# Redesigning a minibinder for a thiamine-binding protein domain

Our target is a thiamine-binding protein domain-containing protein from Eubacteriales.

Target sequence: MYGAEIKLVIGEEEDGWGWIMSRMCDDLIESVQQYVMGYYDKILGYEVERMFNEITIRMLSGREDIINDVAGIVEEQVGAKGKIYKLQIRSPLPSENKI

Starting minibinder: SDEERAEYSARIAAHRAELVRLRDEIPDRFAAAFQELLDLVLDGDNPDLDAVRERARELIDDPRVKAASDDHSALVRFLYSVYLVIQAVRKRNA

A model of the two together, with the target as the first chain:
Amino acid sequence: MYGAEIKLVIGEEEDGWGWIMSRMCDDLIESVQQYVMGYYDKILGYEVERMFNEITIRMLSGREDIINDVAGIVEEQVGAKGKIYKLQIRSPLPSENKI
Amino acid sequence: SDEERAEYSARIAAHRAELVRLRDEIPDRFAAAFQELLDLVLDGDNPDLDAVRERARELIDDPRVKAASDDHSALVRFLYSVYLVIQAVRKRNA
């Protein structure tokens, strides 16, 4: 089971701009989800967490090429609009499903 | 460094180009106000960032703009691209 964890930020917190950044985050999340839906049989886990202008995307697949494809799409969708500050792709381990 | 300043200058140019594209998607009832903001952003290599911020804030605080943004995502994308120009200019000049 391959996994990815991607952490990114859209802009910076600044007084009065919050709803603009919130809407950009919503649009990014929706755009990425549309691509993930194209892989629905190949994505075994997909989670999105959002805290203000920070987004964490976690995904699981039995195929590494799917993980790499979706990570590349996230990078493309973020583009110059934000910054990815963590991109971790994990190979399968026997204990991967445990904390 | 000269390389970092060149990178920020390229980002500024790209964001300015995006603003010009988005202008065509701004609803007519907001076109004059957004054009005024665009003119401030495009004014030379070093636009007056305080003036840009002040004018952008007027649109951000306008409840008619926020309400219209549900149907016209260009309003949100335009204002965010203005933010990106502000940040890139600040970083280039730092």

Every structure and binding outcome here is a computational prediction, and none has been measured.

## I60F and L79E

We begin with binder Ile60, which rests against target Trp17 and Trp19, and binder Leu79, which touches target Ile20. With phenylalanine and glutamate in their places, the modelled interface deteriorates sharply. No reliable pose emerges, so we can only infer a cause: burying a charge beside target Ile20 is probably costly, though the new ring may also fit poorly.

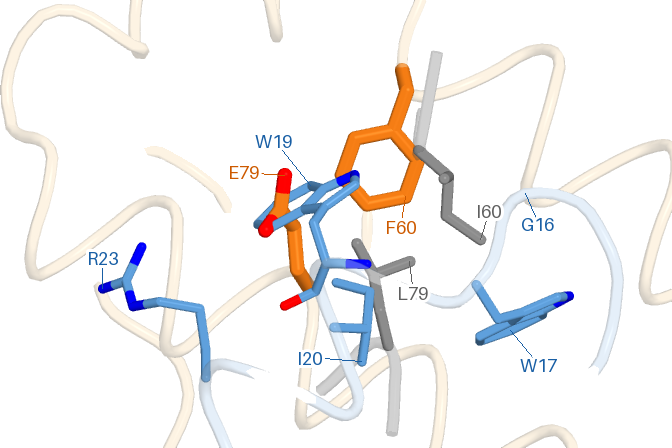
I60F and L79E overlaid on the earlier pose, with old side chains gray, new ones orange, and target residues, including Trp17, Trp19 and Ile20, blue. In every panel, a dashed line is a polar contact in that particular model; the discussion ignores those that don't recur across predictions.

## I60Y and Y80F

Back at the start, Ile60 becomes tyrosine and Tyr80 loses its hydroxyl. Binder Tyr80 lies among target Ile10, Ile20 and Met24, hydrogen bonding to the target backbone at Gly11 and Lys81. Again the modelled interface deteriorates badly. Tyr60 finds new backbone hydrogen bonds around target Trp19, but Phe80 only packs, and binder Arg53 loses its salt bridge to target Glu14. Perhaps those polar losses outweigh the gains.

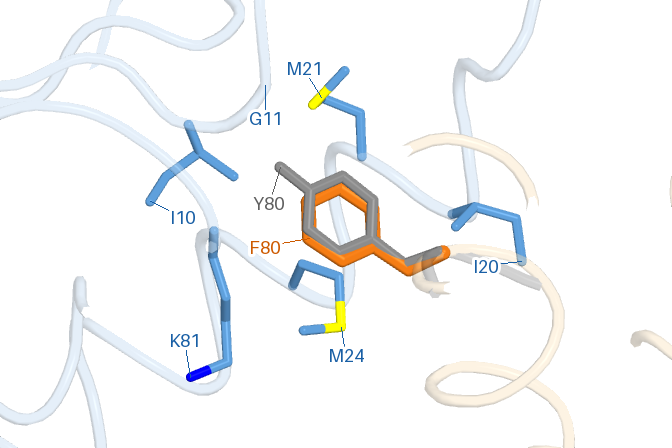
Y80F among target Ile10, Gly11, Ile20, Met21, Met24 and Lys81.

## A56L and R57L

Binder Ala56 touches target Trp17, while Arg57 just grazes target Asp15 and Gly16. Make both leucine, and we see a large deterioration in the modelled interface. Both leucines reach Trp17, but binder Ile60 stops packing against target Trp19. Extra bulk at one tryptophan may spoil the fit at the other.

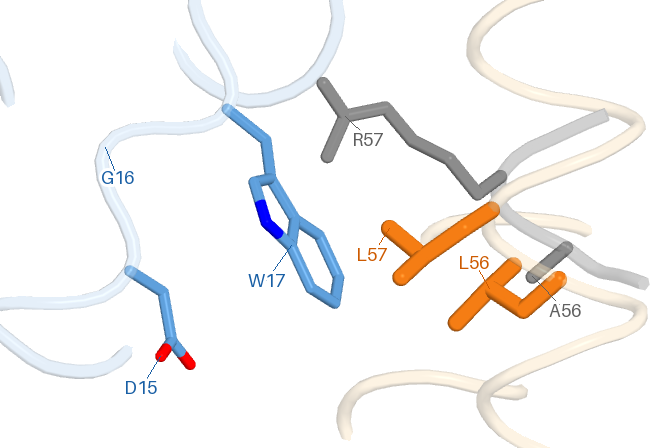
A56L and R57L beside target Asp15, Gly16 and Trp17.

## I60Y and K66R

Still working from the start, we pair tyrosine at 60 with arginine at 66, replacing two residues that lean on target Trp19. The modelled interface improves, and both changes carry forward.

Tyr60 lies against target Trp19 and Arg23, while Arg66 has no lasting partner. Binder Arg53 trades its salt bridge for packing against target Gly16 and Trp17, and binder Ala56 reaches Trp19. An aromatic ring suits tryptophan and arginine neighbours and may reseat the binder's third helix, but we cannot credit either change alone.

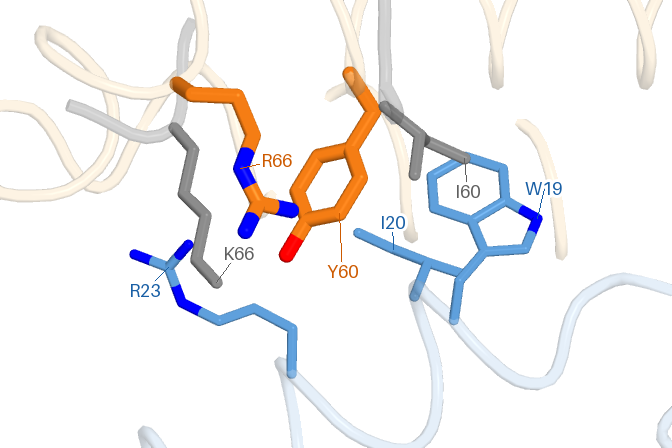
I60Y and K66R with target Trp19, Ile20 and Arg23, the old binder overlaid on the new pose.

## R57Y and Y80V

Binder Arg57, now against target Trp19, becomes tyrosine, and Tyr80, in the hydrophobic patch around target Ile20, becomes valine. The modelled interface deteriorates severely, with no dependable pose to inspect. Valine is plausibly too short to cover that patch.

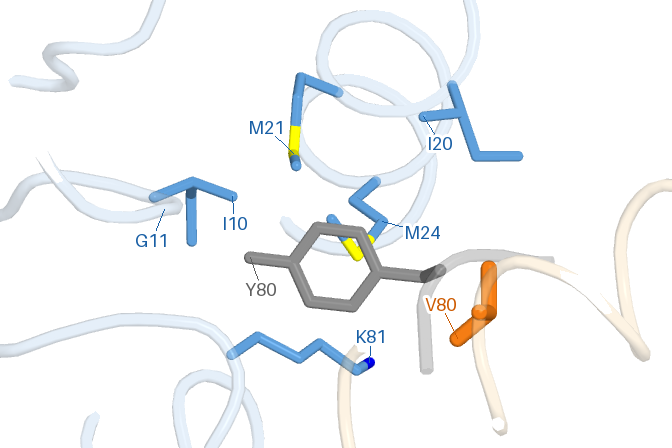
Y80V with target Ile10, Ile20, Met24 and Lys81.

## R53I and Y80R

Next, isoleucine replaces binder Arg53, which touches target Gly16 and Trp17, and arginine replaces Tyr80 in the hydrophobic patch. The result is a steep deterioration of the modelled interface. The binder's placement is uncertain, but a charged group likely suits target Ile10, Ile20 and Met24 poorly.

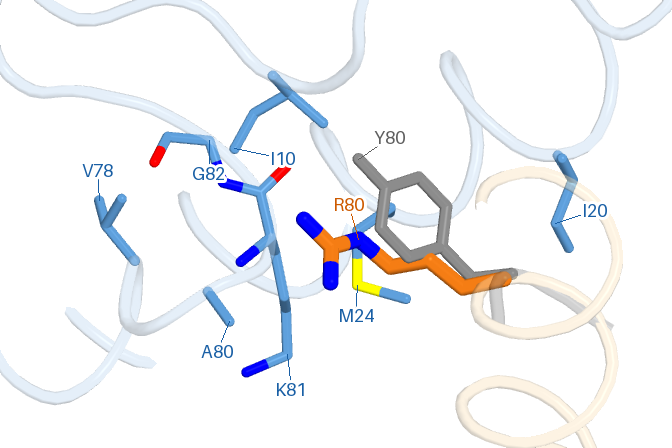
Y80R overlaid on the earlier pose, near target Ile10, Ile20, Met24 and Lys81.

## R57K and L84M

Here binder Arg57, against target Trp19, becomes lysine, and Leu84, brushing target Ala80, becomes methionine. The modelled interface deteriorates, though less dramatically. Both contacts survive. Elsewhere, binder Gln87 loses a hydrogen bond to target Asp15 while binder Arg90 gains a salt bridge to target Glu13, an exchange that offers no clear explanation.

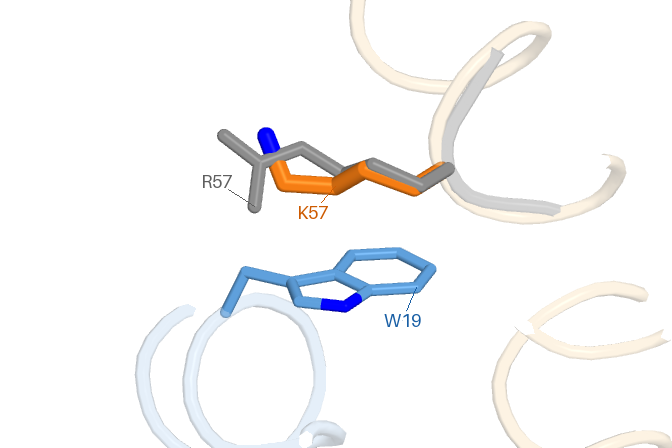
R57K beside target Trp19.

## R11Q and V85I

Arg11, on the binder's first helix, forms a salt bridge with target Glu12, while binder Val85 has no regular target partner. With glutamine and isoleucine there, the modelled interface deteriorates greatly. Neither newcomer holds a target contact, and binder Arg53 and Ala56 lose their recently gained packing. Removing a positive charge beside the target's acidic loop may hurt, as might extra bulk within the binder.

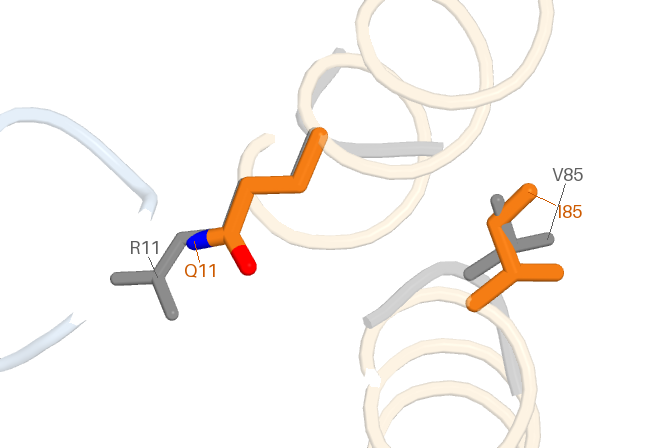
R11Q and V85I, the old binder overlaid on the new pose, with no target residue near enough to draw.

## Y80F and Y83M

Now we change two tyrosines on the binder's fifth helix. Tyr80 occupies the hydrophobic patch, while Tyr83 touches target Gly11, Trp17, Ile20 and Met21 and hydrogen bonds to the target backbone at Glu12 and Glu13. The modelled interface deteriorates by a wide margin. Phe80 still covers the patch, but Met83 reaches only Trp17. Losing both tyrosines' hydrogen bonds probably loosens the hold on the target loop.

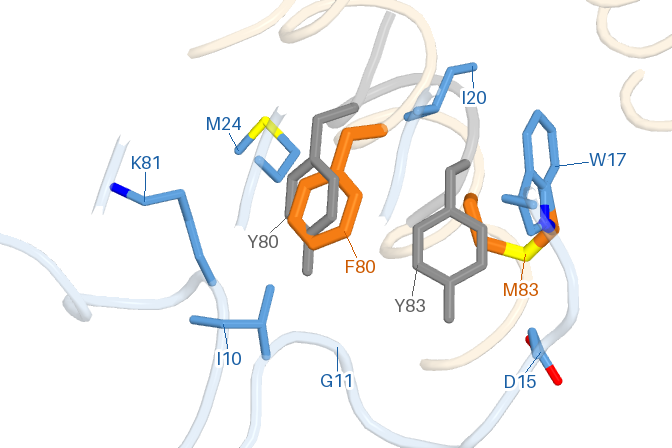
Y80F and Y83M with target Gly11, Trp17, Ile20, Met24 and Lys81.

## S69I and Y80D

Binder Ser69 hydrogen bonds to target Arg23. It becomes isoleucine, while Tyr80, beside target Ile20 and Met24, becomes aspartate. This design's modelled interface deteriorates heavily, leaving no trustworthy pose. Both changes look mismatched: one removes a hydroxyl beside a charge, and the other puts a charge among nonpolar side chains.

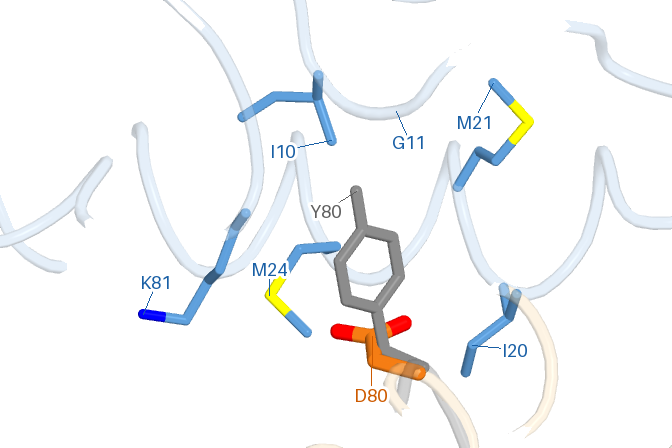
Y80D overlaid on the earlier pose, among target Ile10, Ile20, Met21 and Met24.

## Y80F and I86F

Phenylalanine now replaces both binder Tyr80, in the hydrophobic patch, and Ile86, against target Trp17. This time the modelled interface improves, and both changes join I60Y and K66R in the best design so far.

Phe80 gives up the backbone hydrogen bonds but adds target Met21, and Phe86 stays against Trp17. Binder Arg53 gains a hydrogen bond to the backbone of target Asp15, and binder Gln87 meets target Glu12. Remember that Y80F appears in two earlier losing designs, so its company seems to matter. A ring at 86 may cover the tryptophan better, although that change is not tested alone.

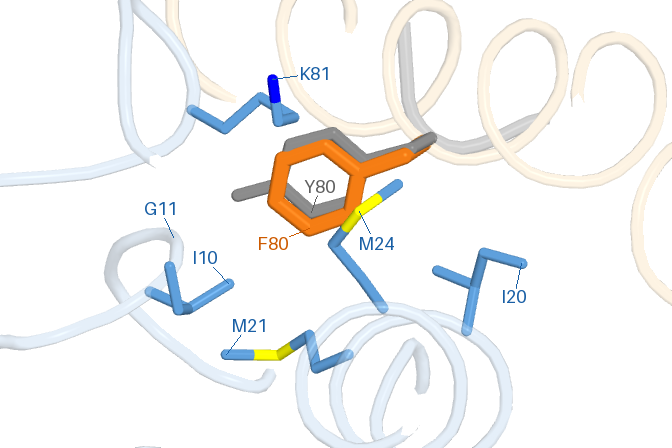
Y80F surrounded by target Ile10, Ile20, Met21, Met24 and Lys81.

## F80Y and L84N

From there, binder Phe80 in the patch returns to tyrosine, and Leu84, skimming target Ala80 and Lys81, becomes asparagine. We get a major deterioration in the modelled interface. Asn84 touches Lys81, but Tyr80 shifts away from target Ile10 to hydrogen bond with target Asp27 and the Arg23 backbone. Binder Arg11 also loses its salt bridge. Since tyrosine fits the patch in earlier designs, the shift probably involves more than its hydroxyl.

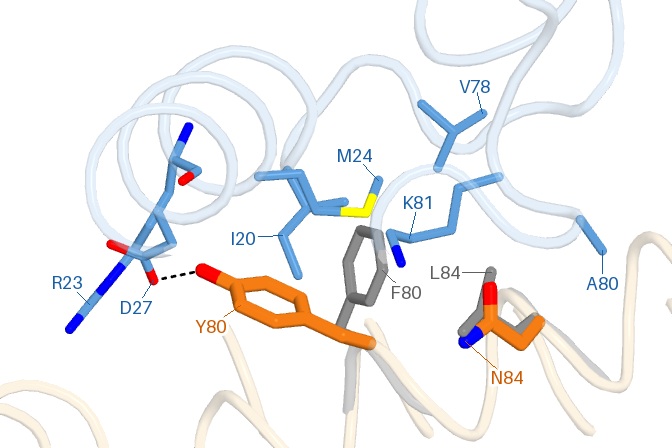
F80Y and L84N near target Arg23, Met24, Asp27 and Lys81, the old binder overlaid on the new pose.

## Y60I and F86I

In the best design so far, Tyr60 touches target Trp19 and hydrogen bonds to target Arg23, while Phe86 meets target Trp17. Return both to isoleucine, and the modelled interface deteriorates sharply. The tryptophans still find partners, but the bond from position 60 to Arg23 goes, as do target loop contacts from binder Arg11 and Arg53. One or both rings may help position the whole binder.

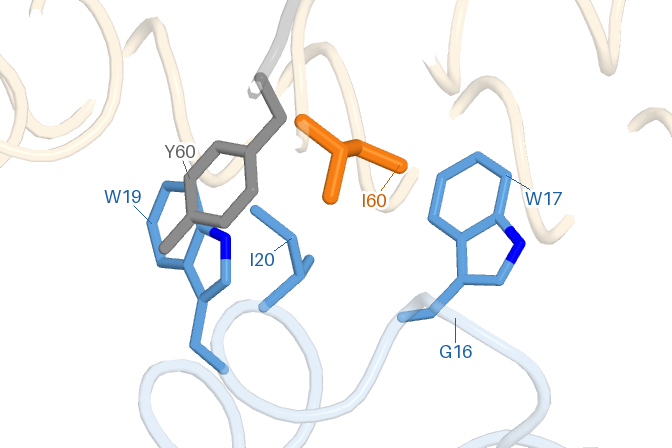
Y60I near target Trp17, Trp19 and Ile20, the old binder overlaid on the new pose.

## Y60W and F80D

Next, binder Tyr60, beside target Trp19 and Arg23, grows to tryptophan, and Phe80 in the patch becomes aspartate. The deterioration in the modelled interface is large. Trp60 keeps both neighbours, whereas Asp80 retains only target Met24. That lost hydrophobic packing is the likelier cause.

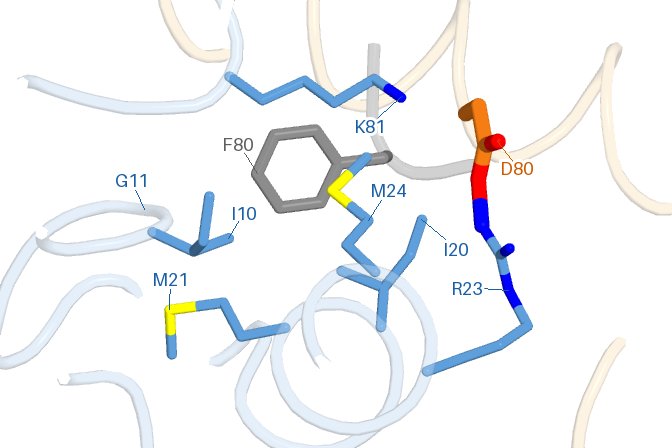
F80D with target Ile10, Ile20, Met21, Met24 and Lys81.

## Y60T and S69D

Binder Tyr60 and Ser69 both hydrogen bond to target Arg23. When they become threonine and aspartate, the modelled interface deteriorates severely. Thr60 touches only target Trp19, and Asp69 finds no stable partner despite the nearby positive charge. Holding Arg23 apparently depends on geometry as well as charge.

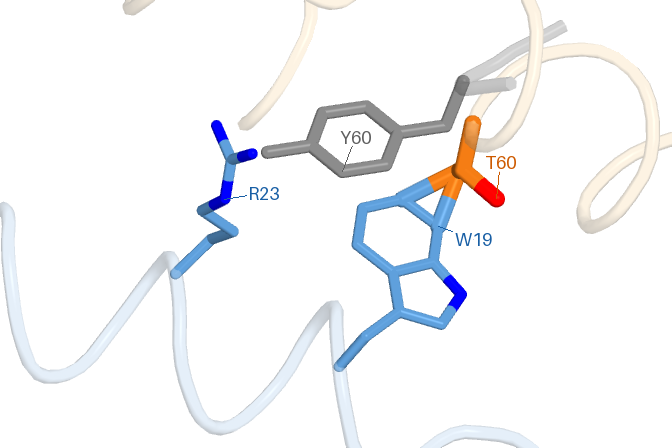
Y60T beside target Trp19 and Arg23.

## R90N and K91R

Binder Arg90 forms a salt bridge with target Asp15, and Lys91 does so with target Glu12 and Glu13. We substitute asparagine and arginine, and the modelled interface deteriorates greatly. Asn90 hydrogen bonds to target Glu14, while Arg91 pairs with Glu12 and Glu14 and bonds to the Glu13 backbone. These contacts may not make up for the lost bridges to Asp15 and Glu13.

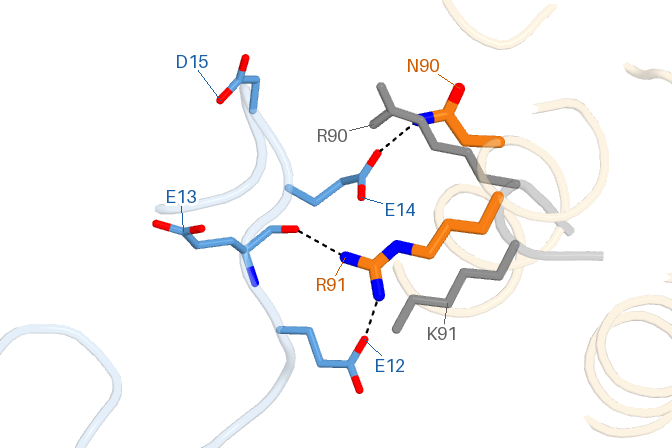
R90N and K91R beside target Glu12, Glu13, Glu14 and Asp15.

## I60Y, K66R, Y80F and I86F together

The best design overall carries these four changes, and its modelled interface improves greatly on the start, with a confidently predicted pose.

Final sequence: SDEERAEYSARIAAHRAELVRLRDEIPDRFAAAFQELLDLVLDGDNPDLDAVRERARELYDDPRVRAASDDHSALVRFLFSVYLVFQAVRKRNA

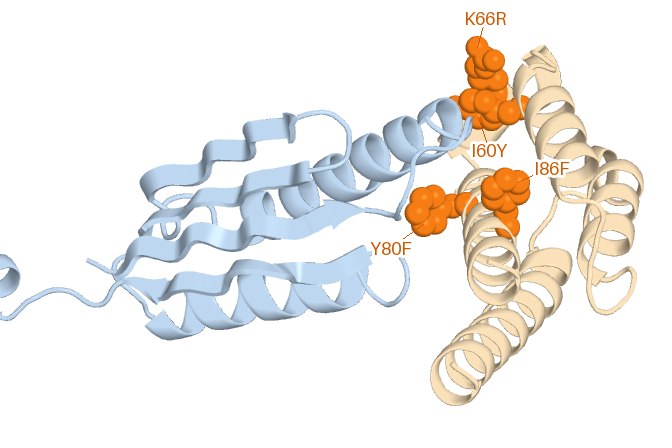
The whole complex, target pale blue and binder pale orange, with the I60Y, K66R, Y80F and I86F side chains as orange spheres.

So what does this target want? Bearing in mind that every change comes in a pair, the predictions favor an aromatic core on the binder's fifth helix. Phe80 covers target Ile10, Ile20, Met21 and Met24, with Leu79 alongside, Tyr83 combines packing with backbone hydrogen bonds, and Phe86 meets target Trp17. On the third helix, they favor Tyr60 against target Trp19 and Arg23, and a small Ala56 between Arg53 and Arg57.

Around that core, they favor well-placed polar partners: binder Ser69 and Asp70 for target Arg23, and binder Arg11, Gln87, Arg90 and Lys91 for the target's acidic loop from Glu12 to Asp15. They argue against charges at binder positions 79 and 80, against shrinking the aromatic side chains, and against removing the positive charges that face that loop.